A tryptophan, set in a helix beside a tyrosine and a leucine, is the most distinctive residue of this site on MazF, a toxin-family protein from Desulfofundulus. A second helix and nearby strands and loops complete the site, adding several charged side chains.

Target sequence: MTPYKQGDVVLLPFPPTNYFSKAPVQNKQATLKKRPAVIINADWFFYLRGDYIVVALTSQPPKDELDVPLKYYSKAGLPKPSVARVGKYATIHPSVIIKKLGELTEHDLKNILRHVIWPFV

Starting antibody Fv: VH: EVQLVESGPALVKPTQTLTLTCSFSGFSLSTSIVFVSWIRQPPGKALEWLALIVSGKSKSYITYSSSLKTRLTISKDTSKSQVVLTMTNMDPVDTATYYCARTDIGIGFPPSIFALWGRGTLVTVSS VL: QPVLTQPPSASGTPGQRVTISCSGSSSNSDIVDVSWYQQVPGTAPKLLIYGDSFRASGVPDRFSGSKSATSASLAISGLQSEDEADYYCAAKFGYRSDDAVFGGGTKLTVL

Folding the sequences together gives this model.
Amino acid sequence: MTPYKQGDVVLLPFPPTNYFSKAPVQNKQATLKKRPAVIINADWFFYLRGDYIVVALTSQPPKDELDVPLKYYSKAGLPKPSVARVGKYATIHPSVIIKKLGELTEHDLKNILRHVIWPFV
Amino acid sequence: EVQLVESGPALVKPTQTLTLTCSFSGFSLSTSIVFVSWIRQPPGKALEWLALIVSGKSKSYITYSSSLKTRLTISKDTSKSQVVLTMTNMDPVDTATYYCARTDIGIGFPPSIFALWGRGTLVTVSS
Amino acid sequence: QPVLTQPPSASGTPGQRVTISCSGSSSNSDIVDVSWYQQVPGTAPKLLIYGDSFRASGVPDRFSGSKSATSASLAISGLQSEDEADYYCAAKFGYRSDDAVFGGGTKLTVL
Repeated sequence: MTPYKQGDVVLLPFPPTNYFSKAPVQNKQATLKKRPAVIINADWFFYLRGDYIVVALTSQPPKDELDVPLKYYSKAGLPKPSVARVGKYATIHPSVIIKKLGELTEHDLKNILRHVIWPFV
Repeated sequence: EVQLVESGPALVKPTQTLTLTCSFSGFSLSTSIVFVSWIRQPPGKALEWLALIVSGKSKSYITYSSSLKTRLTISKDTSKSQVVLTMTNMDPVDTATYYCARTDIGIGFPPSIFALWGRGTLVTVSS
Repeated sequence: QPVLTQPPSASGTPGQRVTISCSGSSSNSDIVDVSWYQQVPGTAPKLLIYGDSFRASGVPDRFSGSKSATSASLAISGLQSEDEADYYCAAKFGYRSDDAVFGGGTKLTVL
């Protein structure tokens, strides 16, 4: 099986924003929803550590500059205008990936990667 | 002090396979994540990147120059603190000084640079 | 295969400021992770600049680097006779590229 690469758009069960919130949702069949995400780690990281680091994608409008719009979302396999919600990261094992939806253009990948450090500086 | 030393034959004949070794002192491949590249320079000409190995504790990530990848193999020998490059089907145009270069994770931002270089070894390909 | 183009030569007199350009051939991909190397004839290259504009340890602050989307520049201010060397840029063409590419090199002469 060919490993996924940096910039691949994948579908996986992803916890909602309030999953670990102090004021939990009472509806409680707390089920992970299938959501798109993009792999942001360099390929050498996966080969050495066996995990991917992803950032969540959403069709909600950007809230600020850390919600990075995908200019070419349809080429990435997404049916709606989408943003990368920088800060919504997860480290995932490959086995949780349901399928690959597509891959980002160089333009969109570059734009996301320029923003991923900002929550930490 | 960390040092890199290239070793291998000074002369190979056309069609032969070249094997080059990069030996490290001052650190261990078994305990470090290191980026080791091979770069060559034909006499009087520009530098050309050949291959990269990212050496972790037990696993490695390997890439090759797209134009040369069918001729190149890079590997490590952790017990000897060595990285080995093999290049098949040598030709007179492959005459060059061959360098190994490294950077460690955390040297600079981003990590894809050639921070420390060996002195190089000249390989002449001639009948 | 994409190419980084440098002027084959540059010159200046002691105390002058000299710039060396590095231009990418691909209009579809930015150059990424630009680095610069000094090579005195008969010696191995030495890292000067990495990450587009950061100086390597021990490199004087009269060396500086800058970058745009498809080109980069090395500037040397207060030129000194020991700066006479060959200078190379290196970069990737896009984040997903596995290839590092070197420029053709610039021979700097100090008059």

All structures here are computed, and so is every verdict on whether a mutation strengthens, weakens or maintains binding; nothing is measured. Antibody residues carry H: for the heavy chain or L: for the light, target residues have no prefix, and numbering is sequential along each chain. Each mutant is built on and compared with the parent, the best design so far.

The first mutant changes H:Ile105 to Val in CDR-H3. The starting design has no reliable binding pose, so no contacts can be assigned to the isoleucine. The mutant scores level with it and is not kept. Valine, one methyl group shorter, makes no lasting contact with the target.

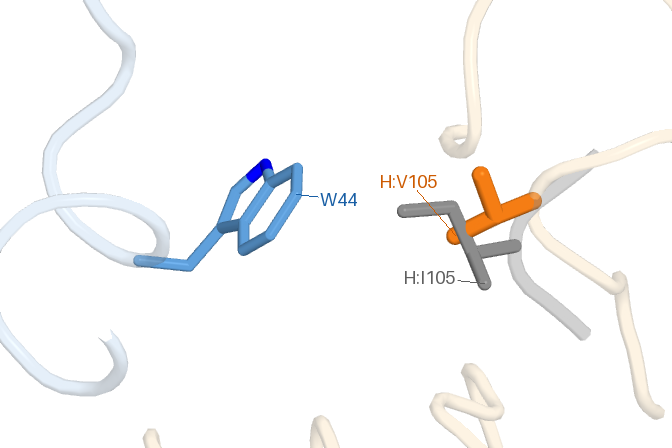
H:Ile105 to Val near Trp44, with the old side chain in gray, the new one in orange and the target in blue. Only one of the repeated predictions is pictured each time, with dashes for its possible hydrogen bonds; the text counts only contacts that most of the models share.

L:Ile31 to Thr, in CDR-L1, likewise replaces a residue whose contacts are undefined. This mutant scores above the starting design and becomes the parent. The threonine has no stable target contact, although the complex now has a defined pose. A more polar side chain may suit the loop better, but the contacts do not explain the gain.

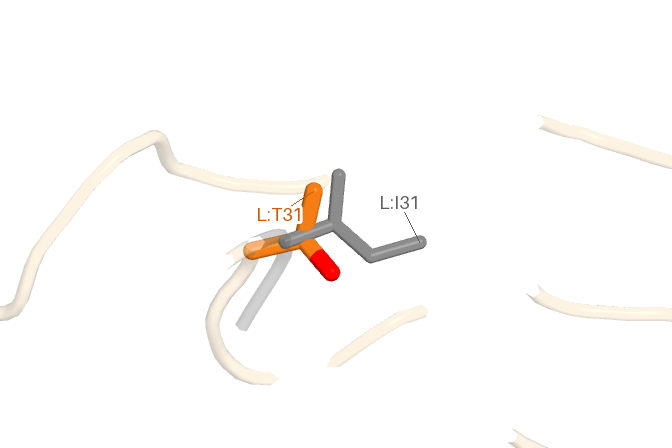
L:Ile31 to Thr, with no target residue close enough to draw.

The next mutant combines H:Ile105 to Leu, L:Gly94 to Ala and L:Arg96 to Ser. The isoleucine grazes Trp44 and the glycine grazes Glu106. The arginine, in CDR-L3, forms a salt bridge with Glu103, hydrogen-bonds to the Gln6 backbone, makes a backbone hydrogen bond to Glu106 and rests against Leu109. The combination is expected to reduce affinity greatly, and it has no reliable pose. Losing the arginine is the likeliest cause, though this mutant cannot separate the three.

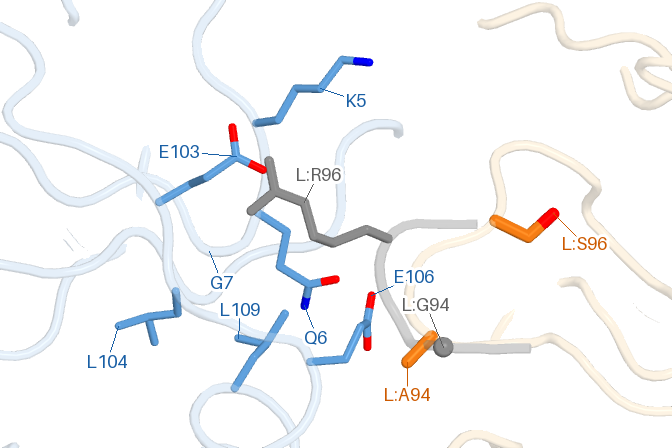
L:Arg96 to Ser and L:Gly94 to Ala, overlaid on the parent's pose near Gln6, Glu103, Glu106 and Leu109.

H:Tyr61 to Phe removes the hydroxyl from a CDR-H2 ring that lies against Asp43, Trp44 and Tyr47. The score hardly moves, and the parent stays. Phenylalanine keeps the same partners, which suggests that the ring does the work and the hydroxyl adds little. Elsewhere, L:Arg96 comes near the similarly charged Lys100.

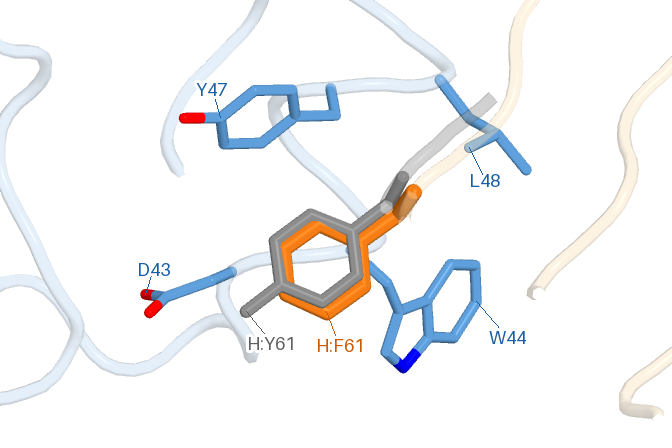
H:Tyr61 to Phe beside Asp43, Trp44, Tyr47 and Leu48.

H:Ile33 to Met, H:Val54 to Ala and H:Tyr61 to Arg are tried together. The isoleucine, in CDR-H1, presses on Leu48, the valine, in CDR-H2, on Trp44 and Leu48, and the tyrosine on Asp43, Trp44 and Tyr47. The mutant is inferior by the score, and its pose is uncertain. Swapping close-fitting side chains for a flexible, a smaller and a charged one probably loosens the cover over this hydrophobic patch.

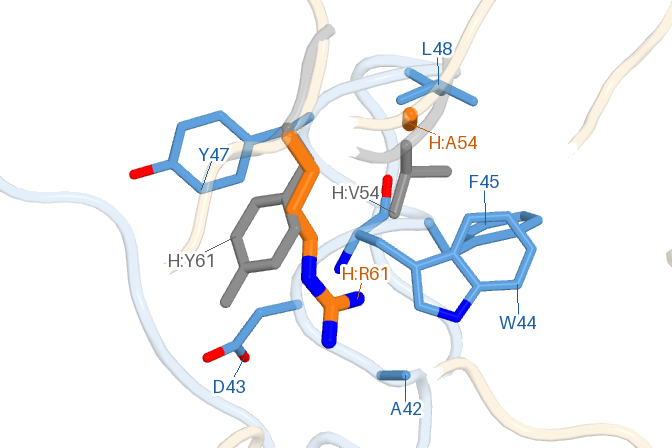
H:Tyr61 to Arg and H:Val54 to Ala, overlaid on the parent's pose near Trp44, Tyr47 and Leu48.

H:Pro111 to Arg alters a CDR-H3 residue with no persistent target contact. Predicted affinity is essentially unchanged, so the proline remains. The arginine does reach Trp44 and lie against it. The cost of ordering a long, charged side chain may cancel what that contact offers.

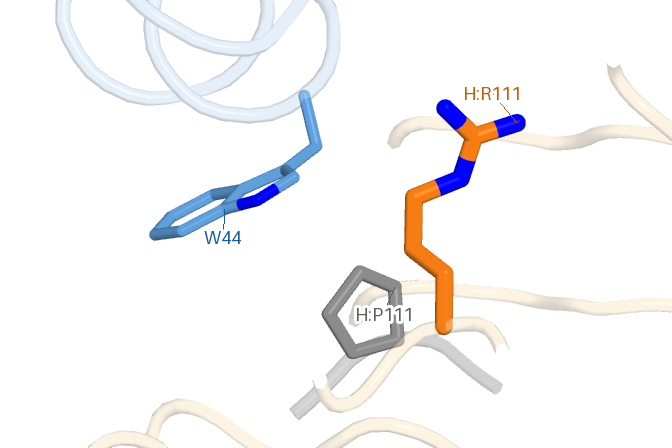
H:Pro111 to Arg beside Trp44.

Another mutant carries H:Gly56 to His, L:Asp30 to Glu, L:Gly94 to Phe and L:Tyr95 to Ile. The glycines brush Leu48 and Glu106, respectively, and the aspartate leans on Lys110 and forms a salt bridge with it. The tyrosine sits against Lys110 and Leu113, with a backbone hydrogen bond to Glu106. This set scores below the parent and yields no dependable pose. Rings in place of glycines could crowd the interface, and isoleucine lacks the tyrosine's broad face, but no single mutation can be blamed.

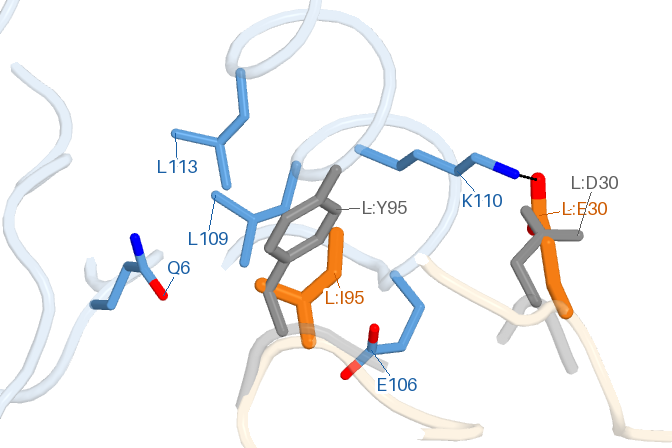
L:Tyr95 to Ile and L:Asp30 to Glu near Glu106, Lys110 and Leu113.

H:Phe35 to Lys, H:Tyr61 to Ser, H:Pro111 to Thr and L:Asp30 to Met come next. The phenylalanine, in CDR-H1, and the tyrosine both contact Trp44, the tyrosine also meeting Asp43 and Tyr47. The proline has no regular partner, and the aspartate pairs with Lys110. A large reduction in affinity is expected, and the pose is no longer defined. Taking two aromatic rings from Trp44 while also removing a salt bridge is a plausible explanation.

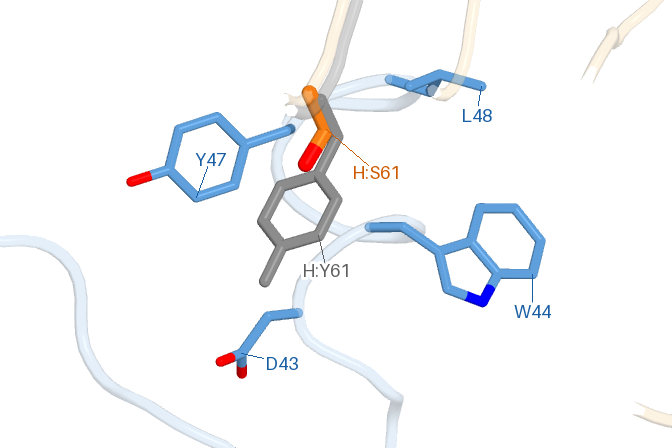
H:Tyr61 to Ser, overlaid on the parent's pose beside Asp43, Trp44, Tyr47 and Leu48.

H:Gly56 to Met is made alone, at a CDR-H2 position that only skims Leu48. It scores far below the parent, with no trustworthy pose. Methionine might seem a natural partner for leucine, but there may be no room for it, or the loop may need a backbone shape that glycine adopts most easily. Either reading fits the earlier mutant with histidine here.

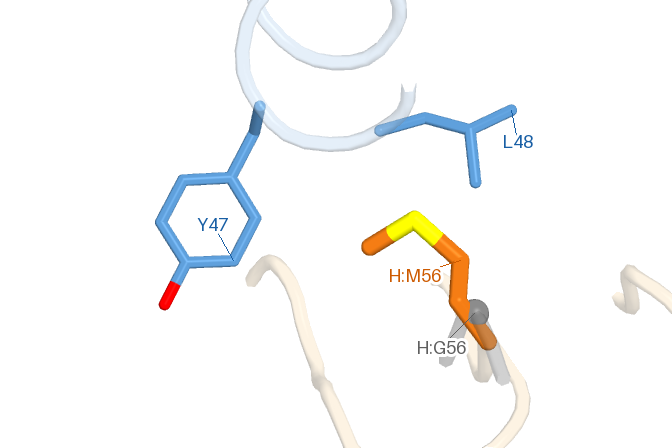
H:Gly56 to Met near Tyr47 and Leu48.

L:Arg96 to Thr changes only the residue that links Gln6, Glu103, Glu106 and Leu109. By the score the mutant is greatly inferior, and no clear pose emerges. Threonine is short and neutral, so it presumably can neither span these partners nor pair with Glu103. The loss of the arginine could therefore account for the earlier result with serine as well.

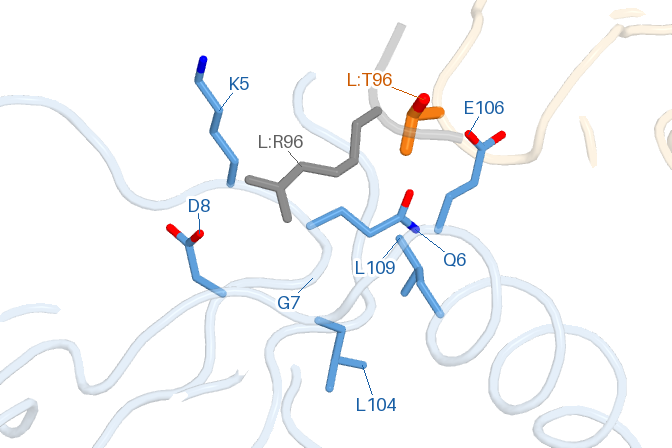
L:Arg96 to Thr near Gln6, Asp8, Glu106 and Leu109.

H:Ile33 to Phe enlarges a side chain that rests on Leu48. The mutation is expected to reduce affinity, and it leaves the pose unsettled. Both residues are hydrophobic, so shape is the likely issue: a flat, rigid ring may not fit where the branched isoleucine does.

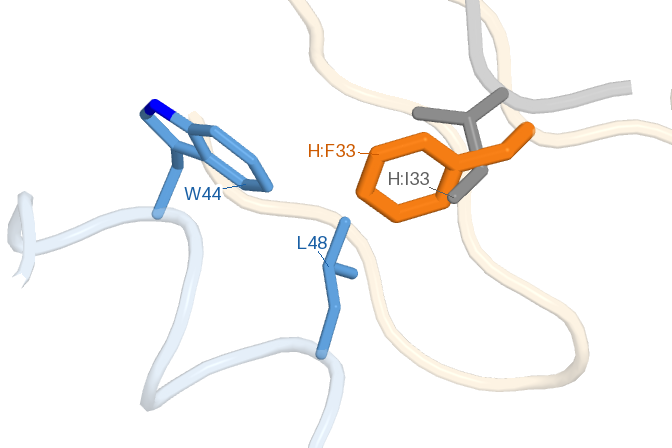
H:Ile33 to Phe beside Trp44 and Leu48.

The following mutant joins H:Ile33 to Ser, H:Pro111 to Ala, L:Asp30 to Phe and L:Arg96 to Ala. In the parent, the isoleucine meets Leu48, the proline has no fixed partner, the aspartate pairs with Lys110, and the arginine reaches Gln6, Glu103, Glu106 and Leu109. The mutant scores far below the parent and lacks a credible pose. Both salt bridges are removed along with a hydrophobic contact, and the threonine result suggests that losing the arginine could be enough.

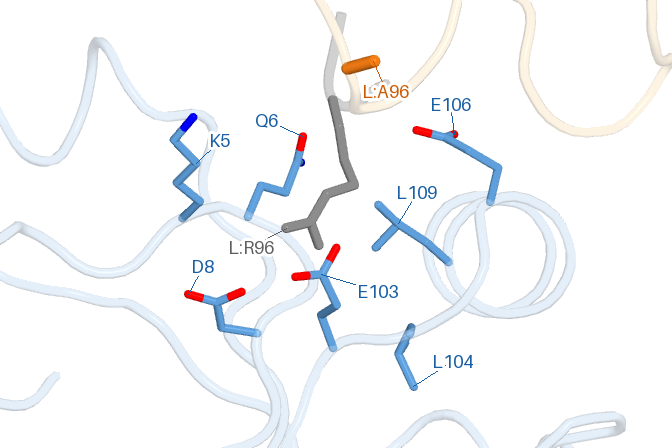
L:Arg96 to Ala, overlaid on the parent's pose near Gln6, Asp8, Glu103 and Leu109.

H:Lys57 to Gly and H:Ser60 to Phe in CDR-H2 are combined with H:Gly106 to Ser in CDR-H3 and L:Ala56 to Pro in CDR-L2. Of the old residues only the serine reaches the target, lightly touching Leu48. The mutant is superior by the score, and all four mutations pass into the new parent. The phenylalanine grazes Tyr47 and Leu48, the other three make no lasting contact, and L:Arg96 moves near Lys100. These small differences do not explain the gain, which may come from changes in loop shape.

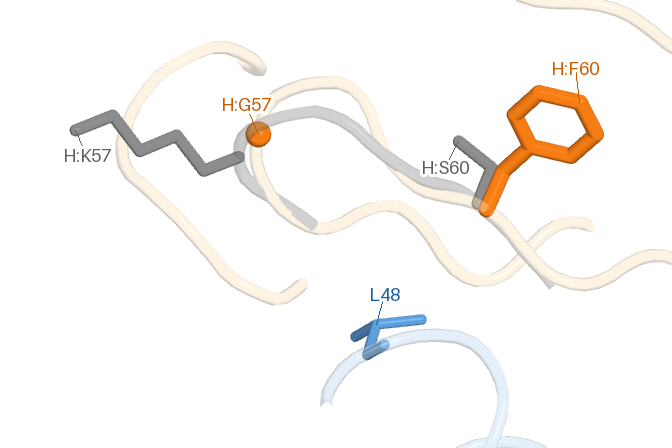
H:Ser60 to Phe and H:Lys57 to Gly near Leu48.

H:Phe60 to Ser reverses one of those mutations, removing the ring that brushes Tyr47 and Leu48. The two designs score about equally, and the parent keeps its phenylalanine. Serine makes the same light contacts. The ring thus seems dispensable, and the preceding gain probably lies among the other three mutations.

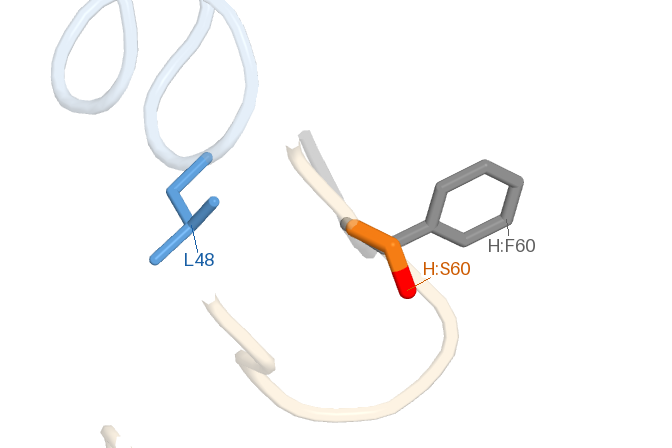
H:Phe60 to Ser near Leu48.

L:Phe54 to Asn in CDR-L2 is tried with L:Phe93 to Leu and L:Ser97 to Lys in CDR-L3. None of the old residues contacts the target consistently. Together the mutations are expected to enhance affinity, and they are carried forward. Only the lysine reaches the target, just touching Glu106. Its positive charge may suit that acidic neighbor, but no salt bridge appears and the credit cannot be divided.

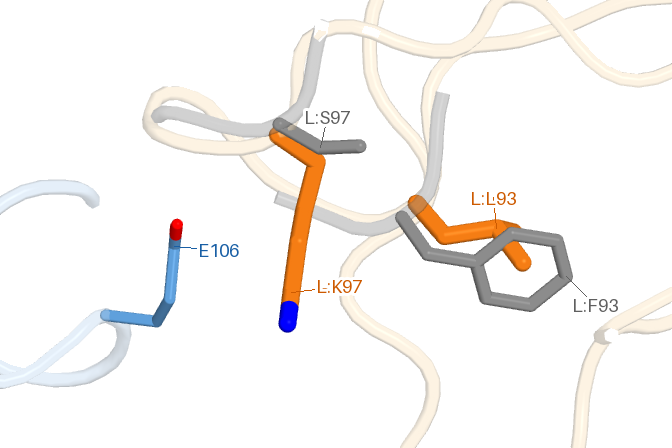
L:Ser97 to Lys and L:Phe93 to Leu near Glu106.

H:Ile105 to Pro replaces a side chain that, in the current parent, lies against Trp44. The mutant scores above the parent and takes its place. Proline makes no stable target contact, so the gain comes despite a lost interaction. Its ring restricts the backbone and may hold CDR-H3 in a favorable shape, which the earlier valine would not be expected to do.

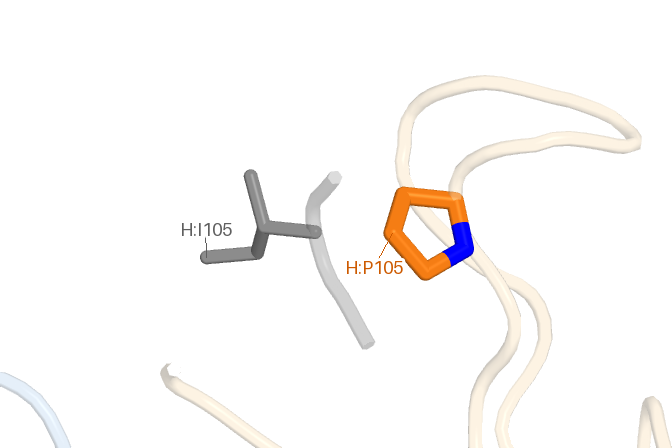
H:Ile105 to Pro, with the previous binder overlaid on the new pose and no target residue close enough to draw.

H:Phe35 to His, H:Ser55 to Asp, H:Gly56 to Met and L:Tyr95 to Ser are introduced together. The phenylalanine contacts Trp44, while the serine and glycine skim Leu48. The tyrosine covers Leu109, Lys110 and Leu113 and makes a backbone hydrogen bond to Glu106. Expected affinity falls sharply, no reliable pose remains, and the parent stands. The methionine was already very costly alone in an earlier parent, and more polar residues facing both hydrophobic patches may add to the loss.

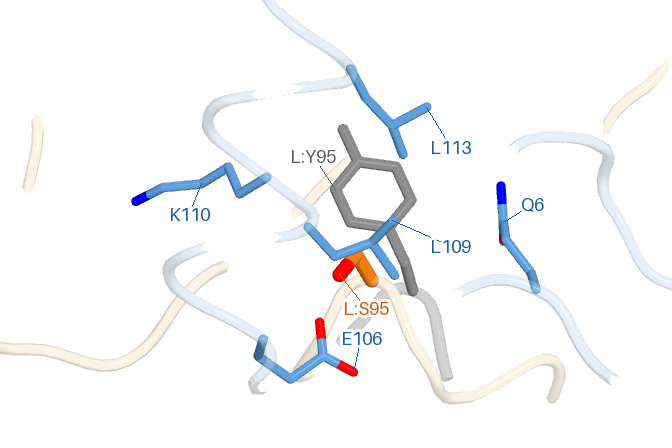
L:Tyr95 to Ser, overlaid on the parent's pose near Glu106, Leu109, Lys110 and Leu113.

The best design overall is the mutant that introduced H:Pro105. It also carries H:Gly57, H:Phe60, H:Ser106, L:Thr31, L:Asn54, L:Pro56, L:Leu93 and L:Lys97. It scores far above the starting design, and its interface is predicted with confidence.

Its sequence is: VH: EVQLVESGPALVKPTQTLTLTCSFSGFSLSTSIVFVSWIRQPPGKALEWLALIVSGGSKFYITYSSSLKTRLTISKDTSKSQVVLTMTNMDPVDTATYYCARTDPSIGFPPSIFALWGRGTLVTVSS VL: QPVLTQPPSASGTPGQRVTISCSGSSSNSDTVDVSWYQQVPGTAPKLLIYGDSNRPSGVPDRFSGSKSATSASLAISGLQSEDEADYYCAAKLGYRKDDAVFGGGTKLTVL

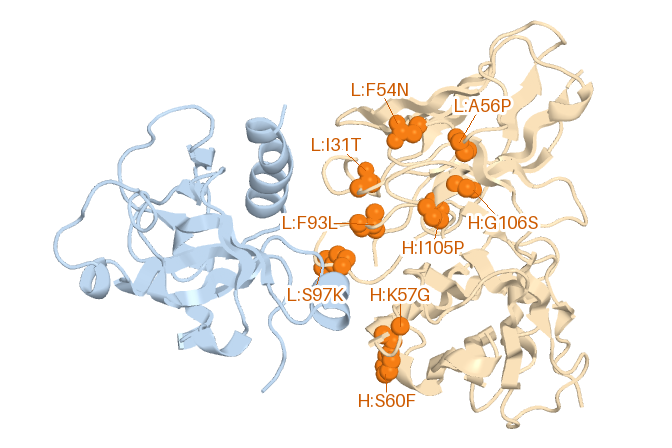
The final complex, with the target in pale blue, the binder in pale orange and side chains that differ from the start as orange spheres.

On this target, the predictions favor a close-fitting hydrophobic cover for Trp44, Tyr47 and Leu48. The branched H:Ile33 and H:Val54 meet both Trp44 and Leu48, the ring of H:Phe35 lies on Trp44, and H:Lys59 rests against Leu48. H:Tyr61 spans Asp43, Trp44 and Tyr47, and phenylalanine serves about as well there.

On the other side of the site, they favor a long, positively charged side chain beside an aromatic one. L:Arg96 forms salt bridges with Asp8 and Glu103, hydrogen-bonds to the Gln6 backbone and lies against Leu109. L:Tyr95 covers Leu109, Lys110 and Leu113, though it was never mutated alone. Both make backbone hydrogen bonds to Glu106, and L:Ser29 makes one to Lys110. Like charges remain close between L:Arg96 and Lys100 and between L:Asp98 and Asp43.

The predictions argue against shortening L:Arg96, adding bulk at H:Gly56 or putting a ring in place of H:Ile33. Combinations that strip the aromatic contacts also score poorly. They favor keeping this core intact and varying the loop residues around it, since the mutations carried forward all make little or no direct contact with the target.